We began with a nanobody directed at the sulfur carrier subunit of molybdopterin synthase from Planctomycetaceae. Every structure and every effect on binding here came from computation, not measurement.

The target sequence: MNNTSTITIRLFATLREIVGQDQLTFLWHDGLTIAELKQTLLQTYPELEPQFKAIMMARNCSYCKEAQVLQPDDEIAFIPPVSGG

The starting nanobody: QVQLQESGGGLVQPGGSLRLSCAASGLTPSIDSMGWFRQAPGKEREFVAMIRLSTGSTDYADSVKGRFTISRDNGKNTVYLQMDSLKPEDTAVYYCAAGYRLLGLRNSERRYASWGQGTQVTVSS

Predicted structure:
């Protein structure tokens, strides 16, 4: 195992604009779930709360739910509703 | 709730040394870093140093690299800031902070959940 195990969080559209970055890095720990990622993001950026009501979540390009337990090097996408043209 | 108690501040001559301590209680799994910020009179609070509790890795502001060392006591939830080669520009209130597991936000106060009351460091010529 590497000295540091991490999760990559990918941010799109309005989430990227609110945070000011297209990704964040979260330090992995055993038992880490997507629910903890969401909670930490909301505590850090309360402005995300309205976006999270209809958020889609993907782990390594597969849709998942908040209870999903994460592994080192997982890529988690938070995808807000898309406004089509 | 995370509580932080700083100590070790004081008056020191230029070129001198001080060691700050920050004792933490109530740490939760969501907290994985402790660090130091400082605020000089009339200035914005700025990042000084940080240590990851899980890995021991450290990061420093450019202005203190090579002079300050952050470390942790394995037997207690206490973090230290050893400040060597102090300069008048280091005069400030130093705040301990406990941070979330997010990386890459070291300069952002947003990543820090809890703050200490501050301890004064004065470097006088």
């Amino acid at each position: 195992m590497n000295n540091t195990s991490t999760i990559t969080i990918r941010l799109f559209a309005t989430l990227r604009e609110i945070v000011g970055q297209d990704q964040l890095t979260f330090l992995w720990h055993d038992g880490l779930t997507i629910a903890e990622l969401k909670q930490t993001l909301l505590q850090t950026y309360p402005e995300l709360e309205p976006q999270f009501k209809a958020i889609m979540m993907a782990r390594n390009c597969s849709y998942c739910k908040e209870a999903q337990v994460l592994q080192p090097d997982d890529e988690i996408a938070f995808i807000p509703p898309v406004s089509g043209g | 709730q995370v509580q932080l108690q700083e100590s070790g501040g004081g008056l020191v001559q230029p070129g001198g040394s001080l060691r700050l301590s920050c004792a933490a209680s109530g740490l939760t799994p969501s907290i994985d870093s402790m660090g130091w910020f400082r605020q000089a009179p009339g200035k914005e609070r700025e990042f000084v140093a940080m240590i990851r509790l899980s890995t021991g890795s450290t990061d420093y502001a450019d202005s203190v690299k090579g002079r300050f060392t952050i470390s942790r006591d394995n037997g207690k939830n206490t973090v230290y800031l050893q400040m060597d080669s102090l300069k008048p520009e280091d005069t400030a209130v130093y705040y301990c902070a406990a941070g979330y597991r997010l990386l890459g936000l070291r300069n952002s106060e947003r990543r820090y959940a809890s703050w200490g009351q501050g301890t004064q460091v004065t470097v006088s010529s």

Residues are numbered sequentially along each chain, without an antibody numbering scheme. The nanobody met the target mainly through CDR3, which lay alongside a target strand. Binder R101 and L103 made backbone-to-backbone hydrogen bonds with target L27 and T25, respectively. Between them, L102 reached target L24 and F26 on the strand and T40 and T44 on a helix, while binder Y100 rested on T40 and Q43. Farther along, binder R110 hydrogen-bonded to the backbone of target T44, lay against Y45 and formed a salt bridge with E47. From CDR1 and CDR2, D32 and R52 leaned on target L27.

## Variant 1

For the D32K, T55H and R110H variant, we expected binding to be far weaker than the starting design's. Binder D32 had touched target L27, and T55 had only grazed T4. No reliable pose emerged, but a short, mostly neutral histidine seemed unlikely to keep R110's salt bridge to target E47. We kept the starting design.

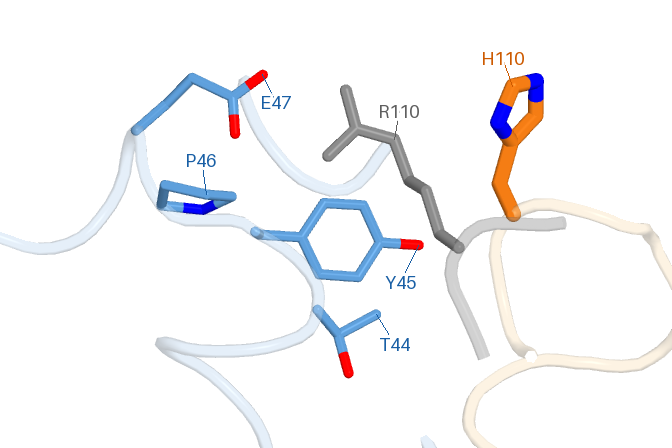
R110H laid onto the earlier pose, with the old side chain gray, the new one orange, and target T44, Y45, P46 and E47 blue. Throughout, dashed lines are the polar contacts of just the one model drawn; the text counts only contacts that most of the models share.

## Variant 2

With Y100E, L103A and R110Y, the binder was predicted to hold the target less avidly, and we set it aside. Its placement was uncertain. Plausibly, glutamate and alanine offered less surface to target T40, Q43 and T25, while tyrosine had no charge to pair with E47.

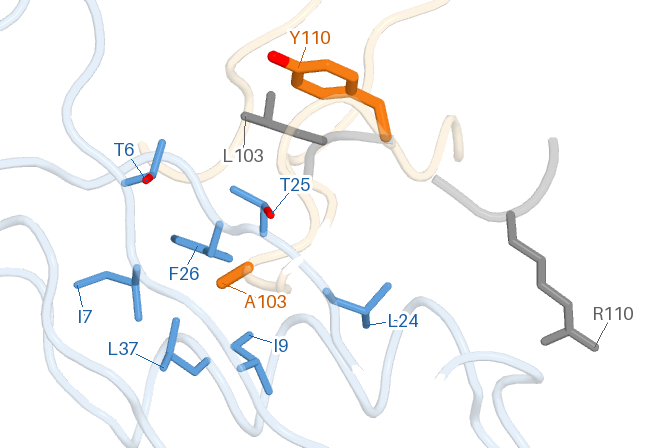
L103A and R110Y overlaid on the earlier pose, with target residues including L24, T25 and F26.

## Variant 3

The R52K, L102S and R110K mutant was classified by prediction as strongly affinity-reducing, and was dropped. Its new contacts could not be established. Binder L102 had nestled against hydrophobic target L24 and F26, a poor setting for a small polar serine, although the lysines might also have disturbed contacts at L27 and around E47.

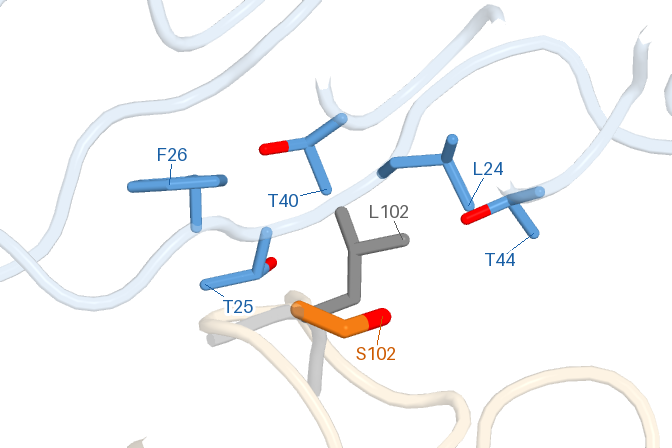
L102S placed on the earlier pose, among target L24, F26, T40 and T44.

## Variant 4

Once S33A, Y100D and A113P were made, the modelled interaction was undermined, so the starting design stayed. Binder S33 and A113 had made no lasting contact, whereas Y100 had covered target T40 and Q43. With no dependable pose, we could only suspect the missing ring, or a loop reshaped by proline.

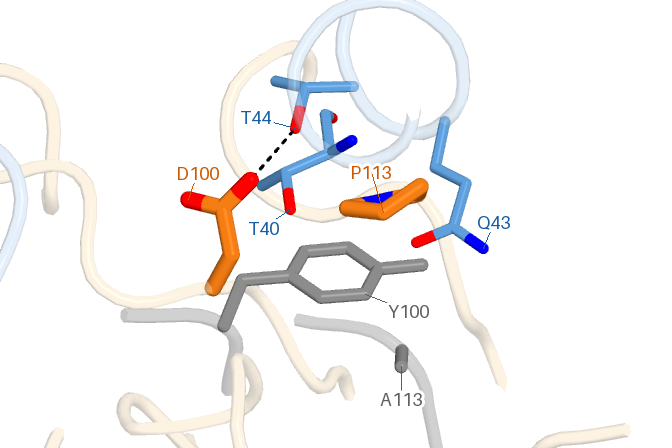
Y100D and A113P with target T40, Q43 and T44.

## Variant 5

S30Y, L103I and R110N, when placed in the starting design, shifted predicted binding very unfavorably and were not kept. Binder S30 had only brushed target E36, and isoleucine preserved the hydrophobic character beside T25. Losing the charge opposite target E47 was one possible cause, but the pose was too uncertain to tell.

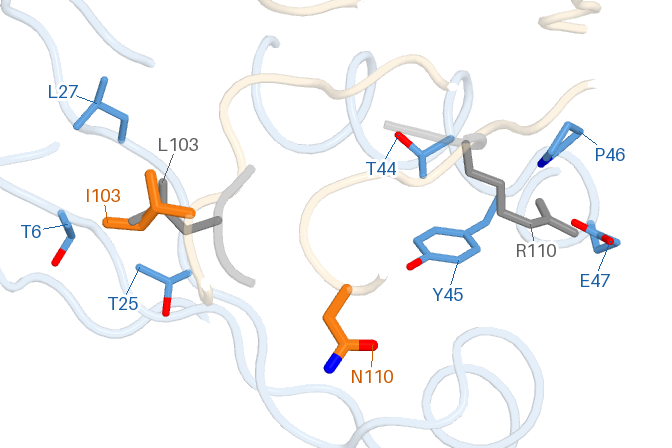
L103I and R110N with target residues including T25, L27, Y45 and E47.

## Variant 6

For S30Y with S54Y, expected binding was much weaker than the starting design's, and we discarded the pair. These binder serines had sat at the rim, just reaching target E36 and L27, respectively. Bulky tyrosines may have crowded that rim, though we had no trustworthy pose to check.

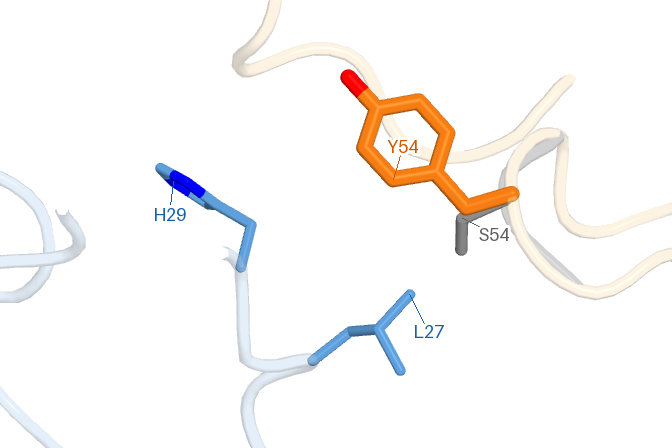
S54Y superimposed on the earlier pose, beside target L27 and H29.

## Variant 7

With L105I and R111W, the nanobody was predicted to bind far less avidly, and neither mutation was retained. Binder L105 had skimmed target Q21, L24 and Y45, and R111 had skimmed T44. The variant found no clear placement, and such light contacts did not explain so large a loss.

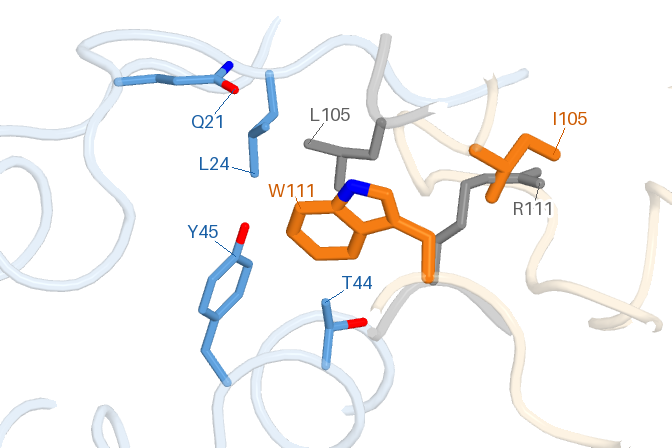
L105I and R111W laid onto the earlier pose, with target Q21, L24, T44 and Y45.

## Variant 8

The Y100D and L102V mutant fell into the predicted affinity-reducing class, leaving the starting design in place. Both side chains became smaller where the binder had met the target helix, around T40, Q43 and T44. Poorer packing was a reasonable inference, though the new contacts were unresolved.

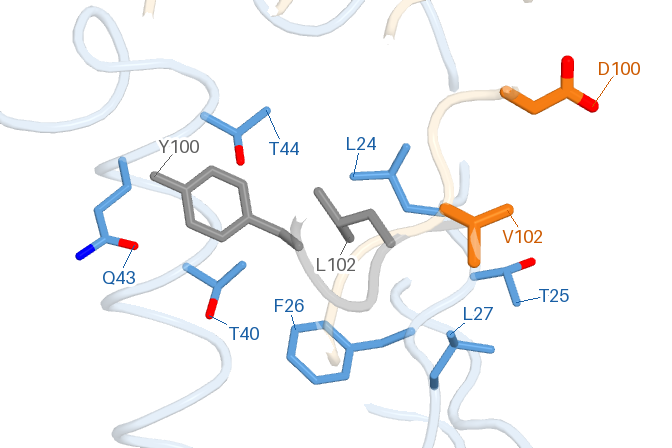
Y100D and L102V with target residues including L24, F26, T40, Q43 and T44.

## Variant 9

Once R52K, Y100P and R110E were introduced, the computed interaction weakened, and we passed over them. No convincing pose formed. Besides the change next to target L27, proline removed the aromatic ring from T40 and Q43, and glutamate may have been repelled by E47.

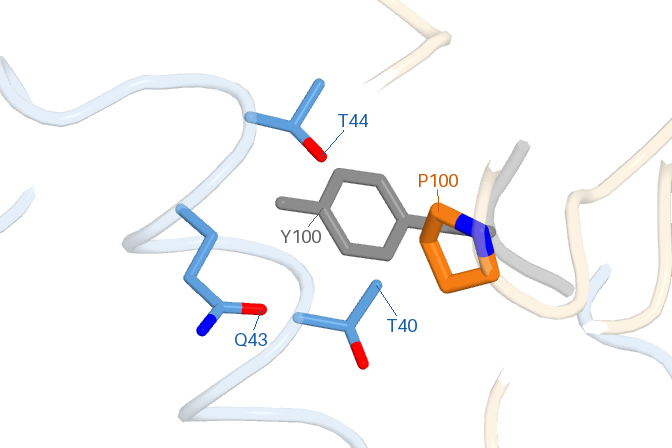
Y100P set onto the earlier pose, next to target T40, Q43 and T44.

## Variant 10

Y100F and L103I, when placed in the starting design, shifted predicted binding favorably. Binder F100 still rested on target T40 and Q43, suggesting that the tyrosine hydroxyl was dispensable. I103 kept its backbone pairing and packing with target T25 and also reached L27; its branched side chain generally suits an extended strand. Nearby, binder G104 and R106 gained backbone hydrogen bonds to target Q21. We could not divide the credit, and both mutations went forward in the best design so far.

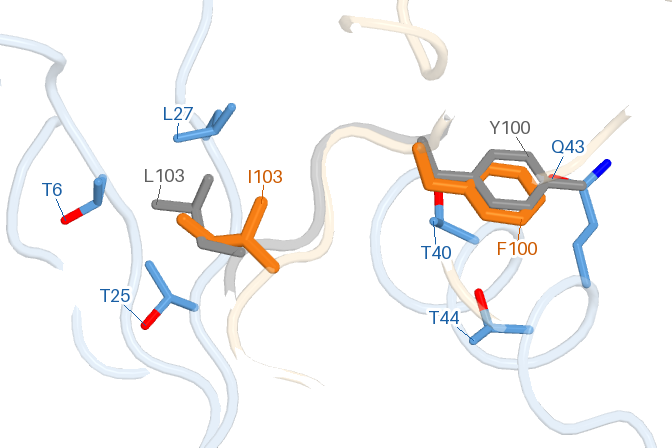
Y100F and L103I with target residues including T25, L27, T40 and Q43.

## Variant 11

For the R101K, L102I and R106M variant, we expected much weaker binding than for the best design so far, which we retained. Binder R101 had hydrogen-bonded to the backbone of target L27 and W28, and R106 to that of G20, while L102 had fitted against L24, F26, L41 and T44. Lost hydrogen bonds or altered branching could have mattered, but no reliable pose distinguished them.

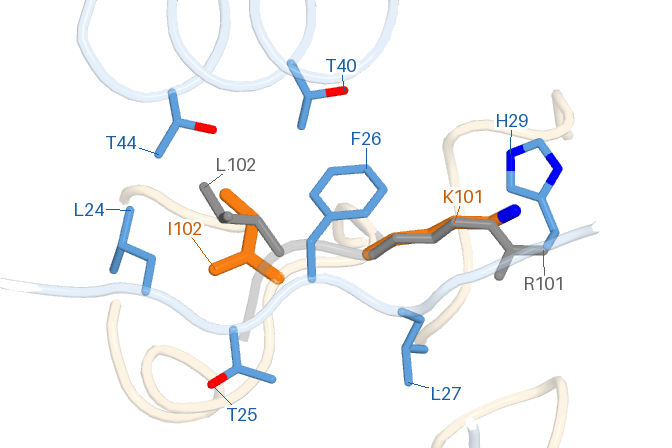
R101K and L102I with target residues including L24, F26, L27 and H29.

## Variant 12

With L102Q, L105Q and R110Y, the binder was modelled as gripping far less avidly, and these went no further. Both leucines had lain against target L24, with L102 also on F26 and L105 on Y45. The new arrangement was unclear, but polar glutamines probably suited that patch poorly, and tyrosine could not replace the salt bridge to E47.

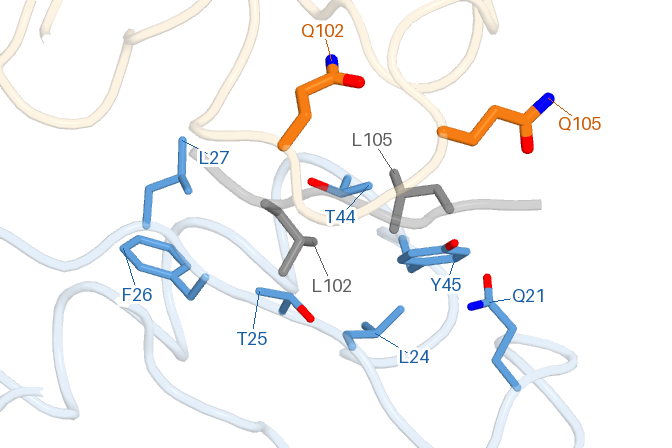
L102Q and L105Q overlaid on the earlier pose, with target residues including L24, F26, T44 and Y45.

## Variant 13

The R106H, S108L and R111A mutant was classified by prediction as affinity-enhancing. Binder H106 kept the backbone hydrogen bond and packing with target Q21 but lacked arginine's bond to G20. Positions 108 and 111 had no persistent target contact before or after. Elsewhere, binder L102 regained contact with target T40, I103 slipped away from L27, and R101 lost a hydrogen bond to L27 while keeping their backbone pairing. These mixed changes did not readily explain the gain. All three mutations joined the best design so far.

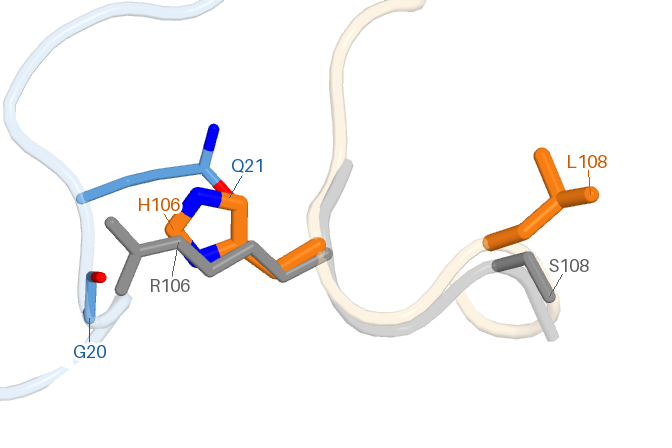
R106H and S108L with target G20 and Q21.

## Variant 14

Once S57V, R101K and R110V were made, the predicted interaction was severely undermined, and we kept none of them. Binder S57 had no regular partner, but R101 had stretched along target F26, L27 and H29. Without a settled pose, we inferred that lysine fitted there less well, that losing R110's pairing with target E47 was costly, or both.

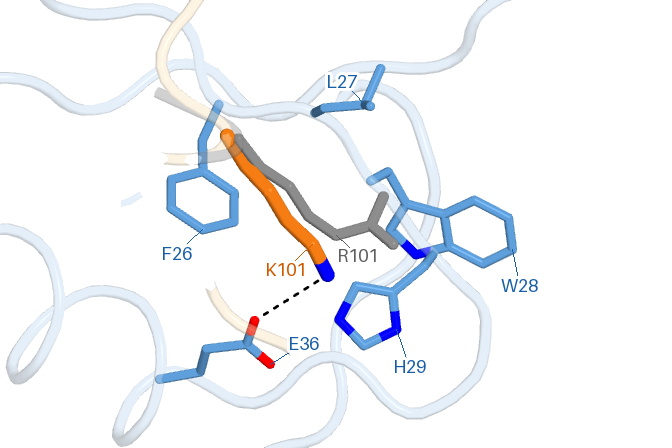
R101K with target F26, L27, W28, H29 and E36.

## Variant 15

L102T and R110H, when placed in the best design so far, shifted computed binding sharply for the worse and were left behind. The variant could not be positioned with confidence. Threonine presumably filled less of the space between target F26 and T44, while histidine lacked arginine's reach toward E47.

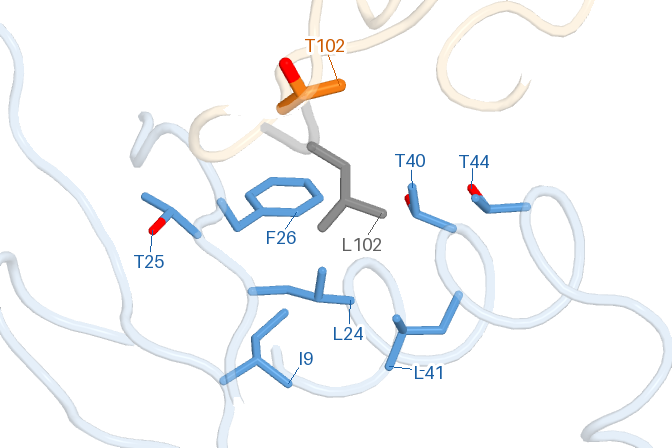
L102T placed on the earlier pose, with target residues including L24, F26, T40 and T44.

## Variant 16

For R52Q with I103Y, expected binding fell far below that of the best design so far, which stood. Binder R52 had leaned on target L27, and I103 had paired with T25. A large ring might have upset that pairing, or glutamine the contact with L27, but the pose remained undetermined.

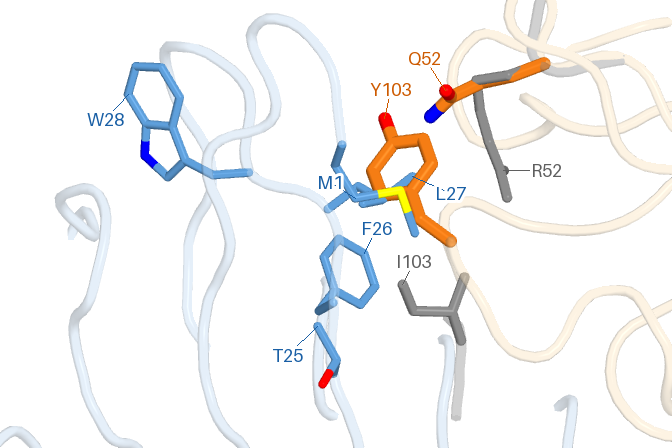
R52Q and I103Y laid onto the earlier pose, with target residues including T25, F26 and L27.

## Variant 17

With G104D and R110K, the nanobody was predicted to bind much less avidly, and we dropped the pair. Binder G104 had made a backbone hydrogen bond to target Q21; D104 hydrogen-bonded to Q21 and Y45 and touched L24. However, binder L105 lost its hold on L24 and Y45, and L102 lost T40, although I103 regained L27. K110 lay against target T44 and Y45 without arginine's hydrogen bond to the T44 backbone or its salt bridge to E47. Aspartate may have displaced its neighbor, and positive charge alone apparently did not preserve arginine's contacts.

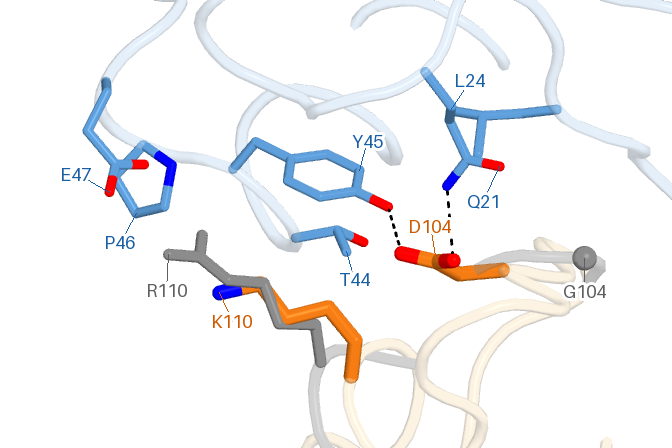
G104D and R110K with target residues including Q21, L24, T44, Y45 and E47.

## Variant 18

The R52K, F100V and R110H mutant was computed to be strongly affinity-reducing, and was not adopted. We had no firm view of its contacts. Valine probably covered target T40 and Q43 less well than a ring, and replacing the arginines put the contacts with L27 and E47 at risk.

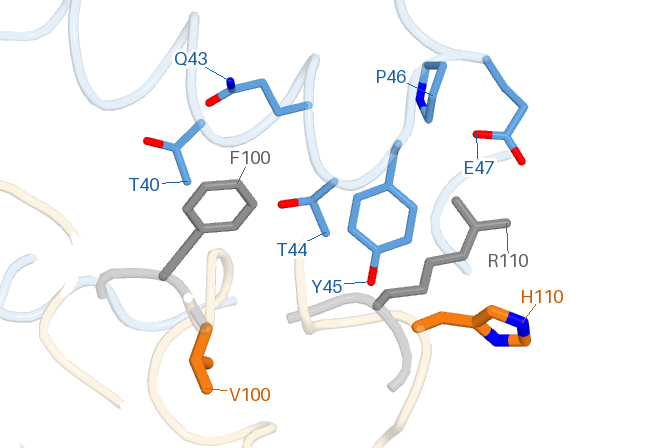
F100V and R110H superimposed on the earlier pose, with target residues including T40, Q43, Y45 and E47.

## Variant 19

Once S57D, R101E and G104L were in place, the modelled interaction was greatly weakened, and the best design so far stayed unchanged. Binder S57 had made no steady contact. No credible pose emerged, but glutamate shortened the side chain and reversed the charge beside target F26, L27 and H29, and leucine may have strained the loop where glycine had bonded to Q21.

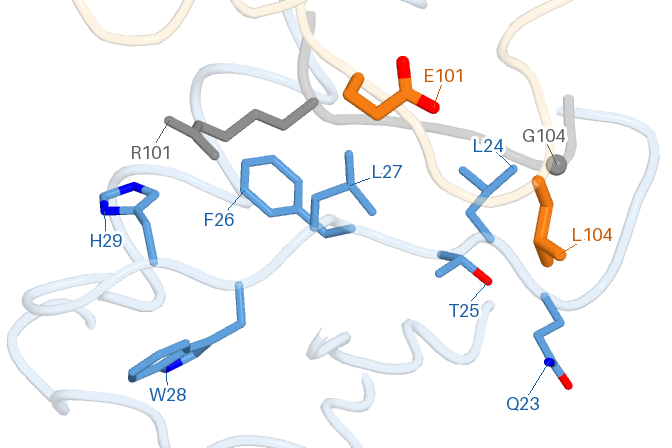
R101E and G104L set onto the earlier pose, along target Q23 through H29.

## The resulting design

The best design overall was variant 13, with this sequence: QVQLQESGGGLVQPGGSLRLSCAASGLTPSIDSMGWFRQAPGKEREFVAMIRLSTGSTDYADSVKGRFTISRDNGKNTVYLQMDSLKPEDTAVYYCAAGFRLIGLHNLERAYASWGQGTQVTVSS

It carried Y100F, L103I, R106H, S108L and R111A. Its predicted binding was far better than the starting design's, and its interface was modelled with moderate confidence.

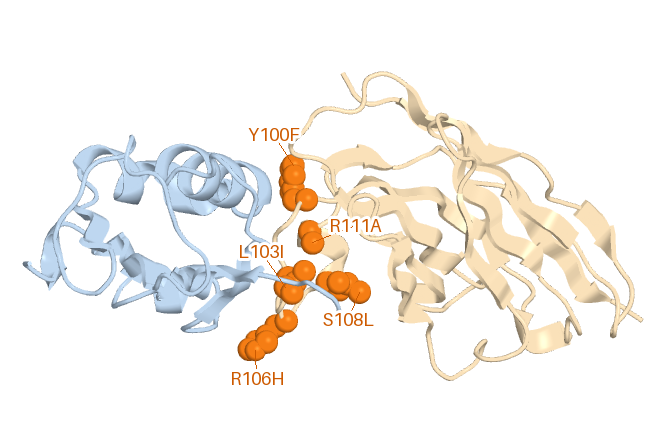
The whole final complex, with the target pale blue, the binder pale orange, and side chains that differ from the start as orange spheres.

So what did this target want? The predictions favored a CDR3 paired backbone to backbone with target T25 and L27 and hydrogen-bonded to Q21. On the binder, they favored phenylalanine at 100 against the helix, arginine at 101 along the strand, leucine at 102 between strand and helix, and isoleucine at 103. Beyond these came glycine at 104, leucine at 105 against target L24 and Y45, and arginine at 110, linking the T44 backbone with E47. Binder positions 106, 108 and 111 had room for change, accepting histidine, leucine and alanine together.

Because mutations always came in groups, each preference remained an inference. With that caution, the predictions argued against losing the ring at 100, making 102 smaller or polar, enlarging 104, or putting bulky aromatics at the rim. Even conservative swaps, such as lysine at 52, 101 or 110 and isoleucine at 102 or 105, appeared only in variants predicted to bind more weakly.